The target was a bacterial polymerase beta nucleotidyltransferase domain-containing protein: MTVKLEYKEQLILIIHKYLPMATIYLFGSRARGDHSSTSDIDLAVDAGAPIAFSLLLKILSEIDGSTIPMKVDVVDMNSASEAIKESIKREGIIWTK

The starting binder was a nanobody: QVQLQESGGGLVQAGGSLRLSCAASGRTSSIVLYGWFRQAPGKEREFVAAIISRSGYTKYVDSVKGRFTISRDNSKNTVYLEMNSLKPEDTAVYYCGAILSYRHVDIFEEGFNYWGQGTQVTVSS

Computed backbone of the complex, before any changes:
């Protein structure tokens, strides 16, 4: 299991509270399957346009205040480097439509 | 507890370069975000650049994009600000800040829990 369903549901709810139309991808070690149970959760968010940095920080703040025990990172797909975009394209697992 | 100490400031001619360093000590593994701010005489402290500790994701104020680069060396617990193509309007005291919690996201300065003492950068024309 890449991410427990309860954590996935919480993360989608938090992100969609601020970005209701955004597509969310899981990437990194949990998407590749080479993770441990304590590995970070790496998410990429495609809101159709760059996310304002202050809004990204609000999302991270709400995640940080949740009961999810591992660290969660959120990358703005529309501000990411081409290398990161290719990584998500290659190994990303879509969480939303 | 986190302590931050800036270094690398000085006097430089317009068009020149400087590299600022911010050495972090104490509970550095708890830091989620580092930032650089600057304050010119008679002005409020303004955001310059930030880096998220875990991802390395960076953000810059528009006036420094393409000229300044924030980076981090995990092995030394040090954050850098490479400043190129310096202009007189970049003259300010530069402060390094650290966030251990994202609680105050609406106002960057208020969200920072720890600050260094500042380092003066002076750009002559």

The site comprised helical target residues (F53, S54, L56, L57, K58, L60, S61, D64, G65, I84), a strand (D73, V74, V75, D76) and loop residues (D40, K71, S79, A80). Each chain was numbered sequentially, without an antibody scheme. All structures and binding outcomes described here were computed, not measured. Each mutant was made from and compared with the template, the best design up to that point, beginning with a nanobody that had no reliably modelled binding mode.

Y102T, in CDR3, was predicted to be deleterious. It replaced an aromatic ring with a small polar group, but neither design could be placed reliably on the target, so contacts offered no explanation. The starting design remained the template.

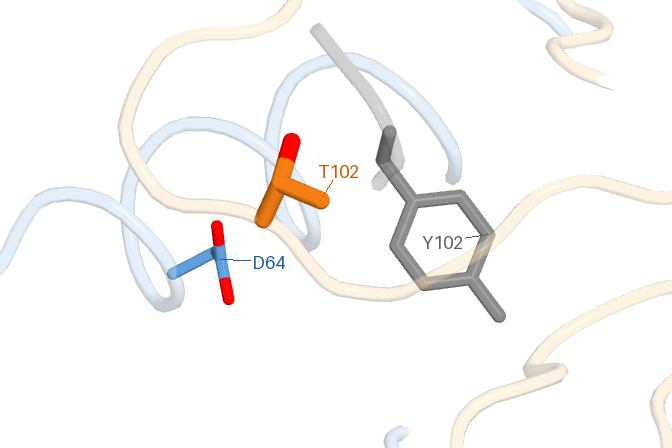
Y102T, with the earlier binder laid onto the new pose, showing the old side chain in gray, the new in orange and target D64 in blue. Throughout, dashed lines are the polar contacts of just the one model drawn; the discussion ignores those that don't recur across predictions.

S55T, in CDR2, was expected to enhance affinity, and this mutant became the template. A defined pose emerged, with T55 grazing target V74. Threonine's extra methyl group may have suited the strand, although so light a contact hardly explained the gain.

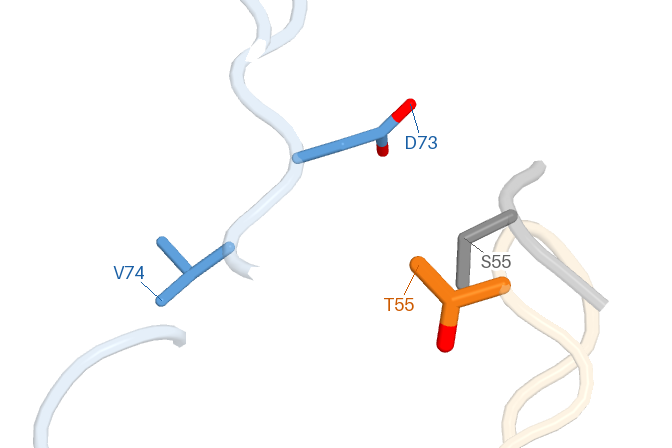
S55T beside target D73 and V74.

R54Y+V105F was expected to be a much weaker binder. In the template, CDR2 residue R54 formed salt bridges with target D40 and D73 and lay against the like-charged K71, while CDR3 residue V105 brushed target K58. The mutant had no dependable pose. Loss of the salt bridges was a plausible cause, but the swaps were not separated.

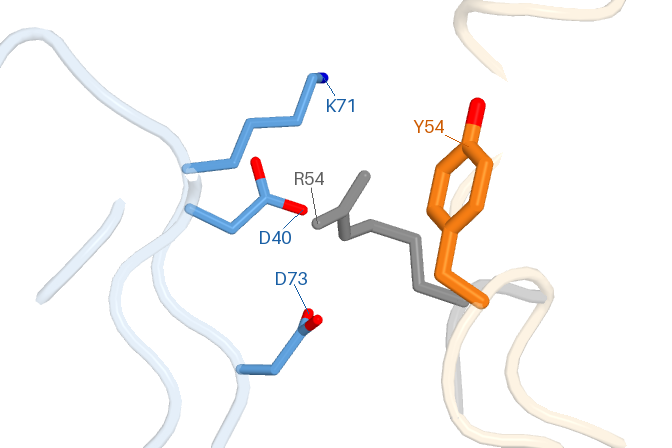
R54Y, overlaid on the earlier pose, with target D40, K71 and D73.

Y57S+I107T was predicted to be beneficial, and both swaps were carried forward. In CDR2, Y57 had rested against target F53, L56, D76 and S79, whereas the small serine only skimmed F53 and L56. Binder T55 gained packing against target V75, and CDR3 position 107 made no lasting contact before or after. Removing the ring may have let CDR2 settle onto the strand, though neither swap could be credited alone.

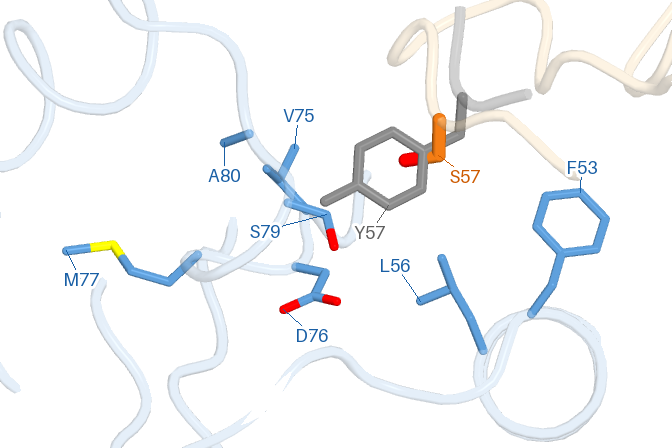
Y57S among target F53, L56, V75, D76 and S79.

For S53T+V105I, a large reduction in affinity was expected. Binder position 53, in CDR2, had no stable contact in either form. V105 had packed against target L57, but isoleucine did not, and binder T55 lost its packing on target D73. Either added methyl group might have shifted the loops.

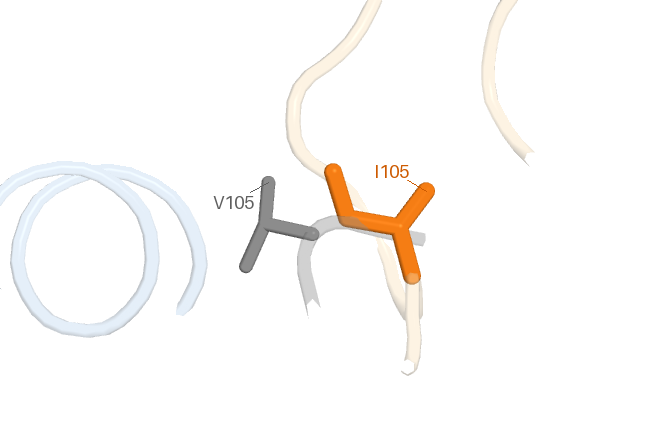
V105I, with the earlier binder laid onto the new pose and no target residue near enough to draw.

Y102T, made on the current template, was predicted to be strongly deleterious. Here Y102 lay against target L57, L60 and S61, with a backbone hydrogen bond to S61. With threonine, the binder could no longer be placed confidently, suggesting that a short side chain could not cover this helical surface as the ring had.

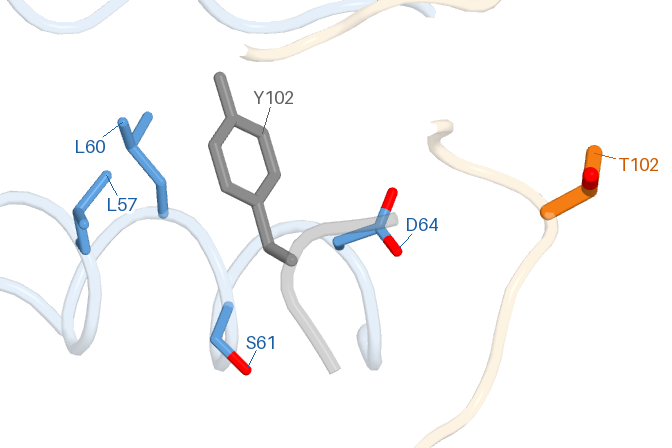
Y102T, overlaid on the earlier pose, with target L57, L60, S61 and D64.

K59G+Y102T was expected to reduce affinity sharply. It removed both the CDR2 lysine side chain that leaned on target F53 and the ring covering target L57, L60 and S61, and no reliable pose remained. Because Y102T alone had a similar predicted effect, the part played by glycine was unclear.

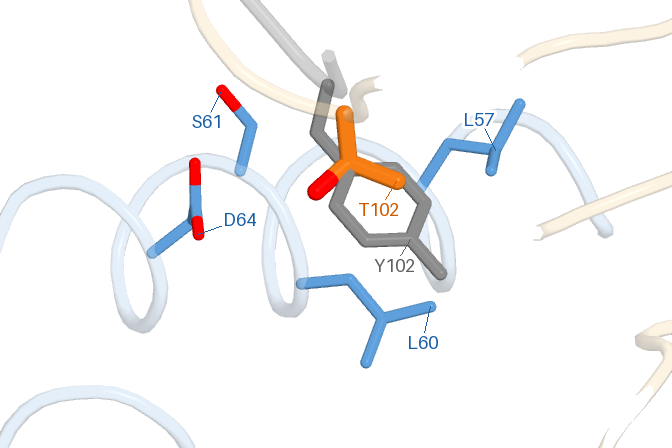
Y102T in the double mutant, near target L57, L60, S61 and D64.

The prediction for T55W+R103Y was strongly deleterious. T55 had fitted against target D73 and V75, while CDR3 residue R103 made only glancing contact with target S61, D64 and G65. The mutant's binding mode was uncertain. Tryptophan may have crowded the strand, although losing a positive charge near target D64 could also have mattered.

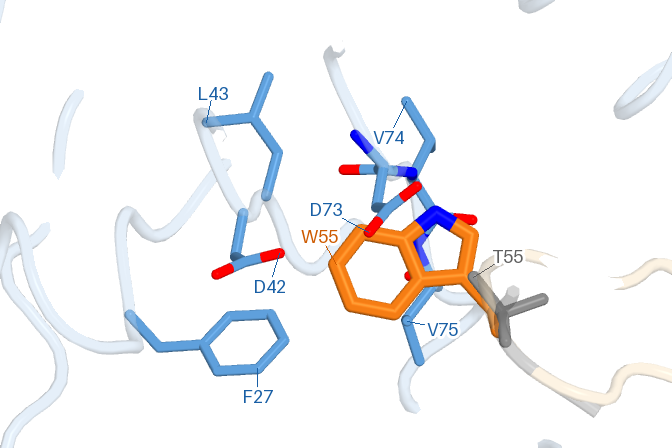
T55W, overlaid on the earlier pose, with target F27, D42, L43 and D73 to V75.

K59I was expected to give a far weaker binder. The template's K59 packed against target F53, and the mutant lacked a credible pose. Hydrophobicity alone thus seemed insufficient: lysine's long, flexible chain may have reached the ring in a way that branched isoleucine could not.

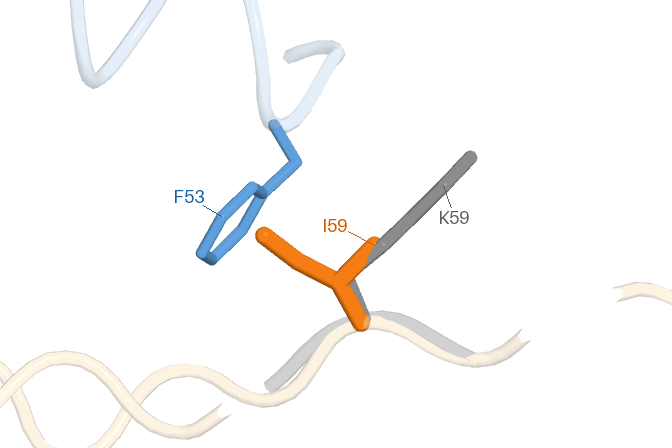
K59I, overlaid on the earlier pose, beside target F53.

The charge reversal R54D was predicted to be highly deleterious. Aspartate still packed against target K71 and formed a salt bridge with it, but the bridges to target D40 and D73 were lost, and a negative charge now sat near D73. Pairing with the acidic residues apparently mattered more than complementing the lysine.

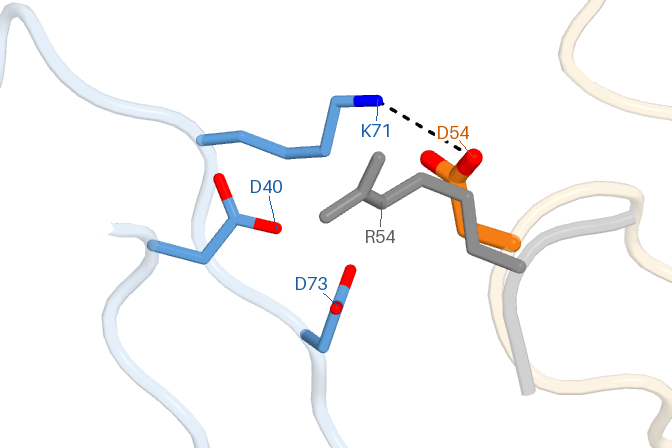
R54D with target D40, K71 and D73.

With Y102H, affinity was expected to fall steeply. Tyrosine's fit against target L57, L60 and S61 gave way to an uncertain pose. Histidine retained an aromatic ring, but one that was probably too small or too polar for the leucines.

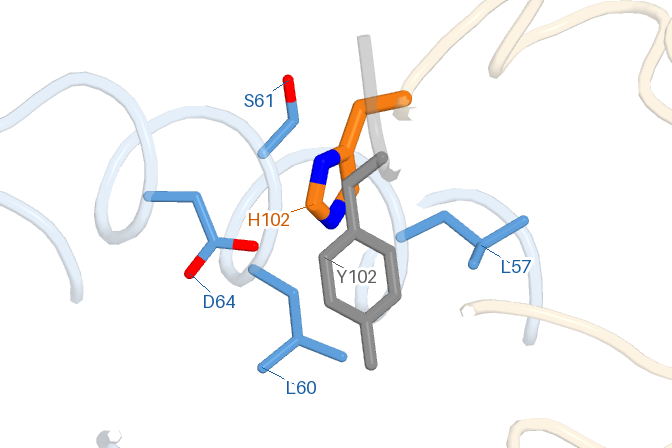
Y102H with target L57, L60, S61 and D64.

R54E+Y102D was expected to bind much more weakly, and no dependable complex was modelled. One carboxylate replaced the arginine paired with target D40 and D73, and another replaced the ring on target L57 and L60. Charge repulsion and lost hydrophobic packing were both plausible, in line with the single swaps at these positions.

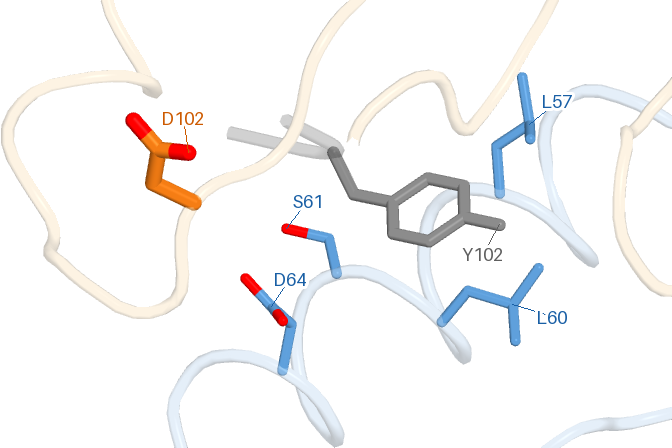
Y102D, overlaid on the earlier pose, with target L57, L60, S61 and D64.

T55W on its own was predicted to be severely deleterious. The pose that had held threonine against target D73 and V75 was no longer supported, so this swap did not need R103Y to unsettle the model. The position appeared to have room for threonine's methyl group but not for an indole.

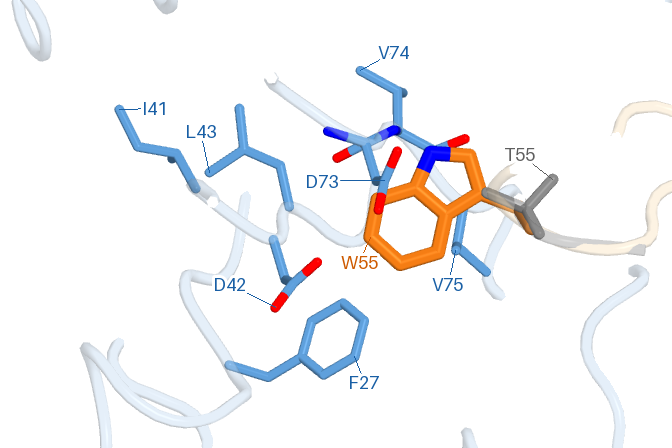
T55W, overlaid on the earlier pose, with target F27, I41 to L43 and D73 to V75.

S29E+S57M was expected to be a stronger binder and became the new template. Where S57 had only skimmed target F53 and L56, methionine packed against L56, V75, D76, S79 and A80. In CDR1, S29 had grazed target K71, and glutamate held no persistent contact. A flexible, nonpolar chain filling the space between helix, strand and loop was the likelier explanation, although S57M was not tested alone.

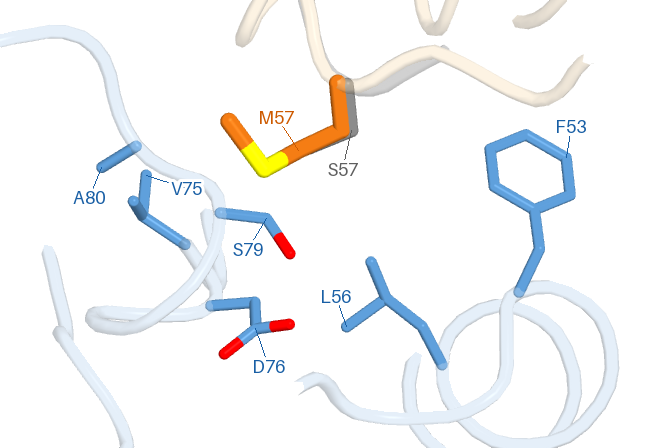
S57M among target F53, L56, V75, D76, S79 and A80.

On this template, S53T+V105I was predicted to be deleterious. Neither binder position held a stable contact before or after, but CDR2 residue I52 lost its packing on target L56. The effect was therefore probably indirect, perhaps through loop shape.

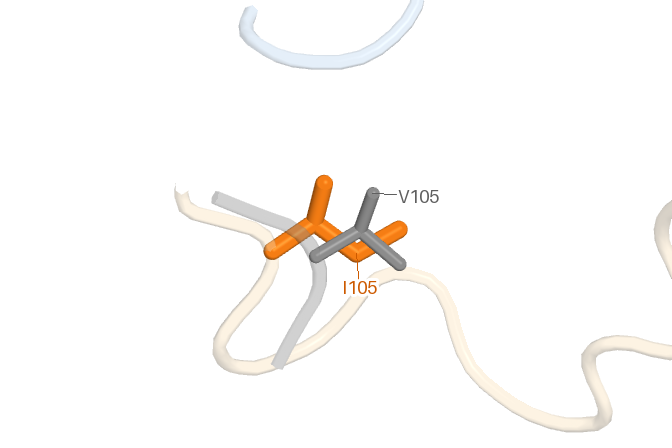
V105I, with no target residue near enough to draw.

L33W+T58F was expected to reduce affinity greatly. CDR1 residue L33 had packed against target F53, which CDR2 residue T58 touched lightly. The mutant could not be placed reliably, possibly because one or both large rings overfilled the space around F53.

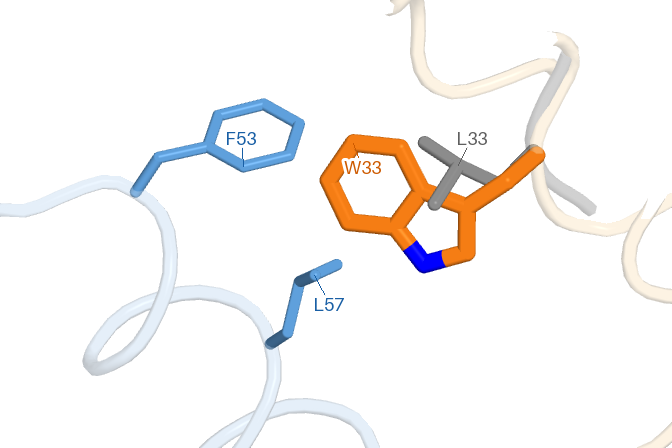
L33W, overlaid on the earlier pose, with target F53 and L57.

M57S+Y102T was predicted to be strongly deleterious. It shortened both the side chain reaching target L56, V75, D76, S79 and A80 and the one covering L57, L60 and S61, leaving no trustworthy pose. Since Y102T alone had disrupted an earlier template's modelled complex, the cost of losing methionine could not be judged.

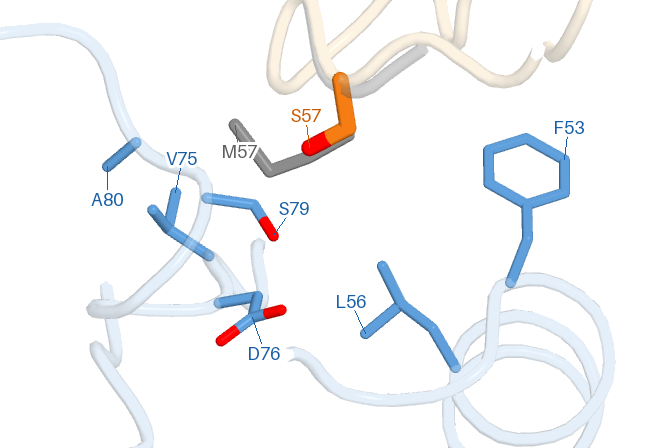
M57S, overlaid on the earlier pose, with target F53, L56, V75, D76, S79 and A80.

The best design overall carried S29E+S55T+Y57M+I107T, had a confidently modelled interface and was expected to be a far stronger binder than the start. Its sequence was: QVQLQESGGGLVQAGGSLRLSCAASGRTESIVLYGWFRQAPGKEREFVAAIISRTGMTKYVDSVKGRFTISRDNSKNTVYLEMNSLKPEDTAVYYCGAILSYRHVDTFEEGFNYWGQGTQVTVSS

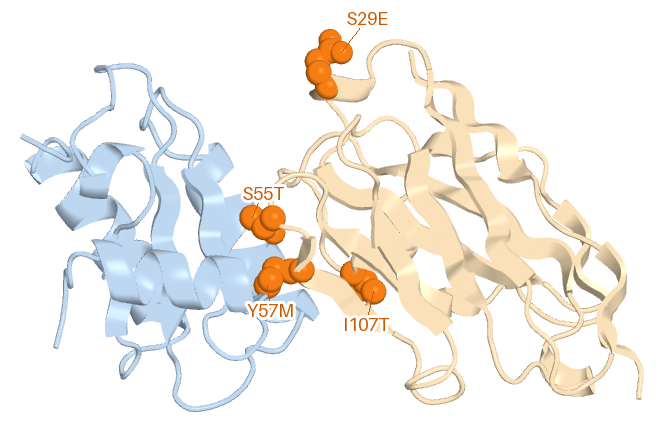
The final complex, with the target in pale blue, the binder in pale orange and side chains that differ from the start as orange spheres.

Taken together, the predictions favored a binder that covered the target's hydrophobic helical face and complemented the acidic patch beside it. Binder L33, A50, I52, K59 and F108 surrounded target F53, with I52 and F108 also reaching L57. Binder position 102 favored tyrosine against target L57, L60 and S61, and position 54 favored arginine paired with target D40 and D73. Compact threonine suited binder position 55 against the strand, and flexible methionine appeared to suit position 57, whereas E29 and T107 were carried along with no demonstrated role. The predictions disfavored an acid at binder position 54, tryptophan at 55, isoleucine at 59 and smaller polar residues at 102. Paired swaps also argued against added bulk around target F53 or at binder positions 53 and 105.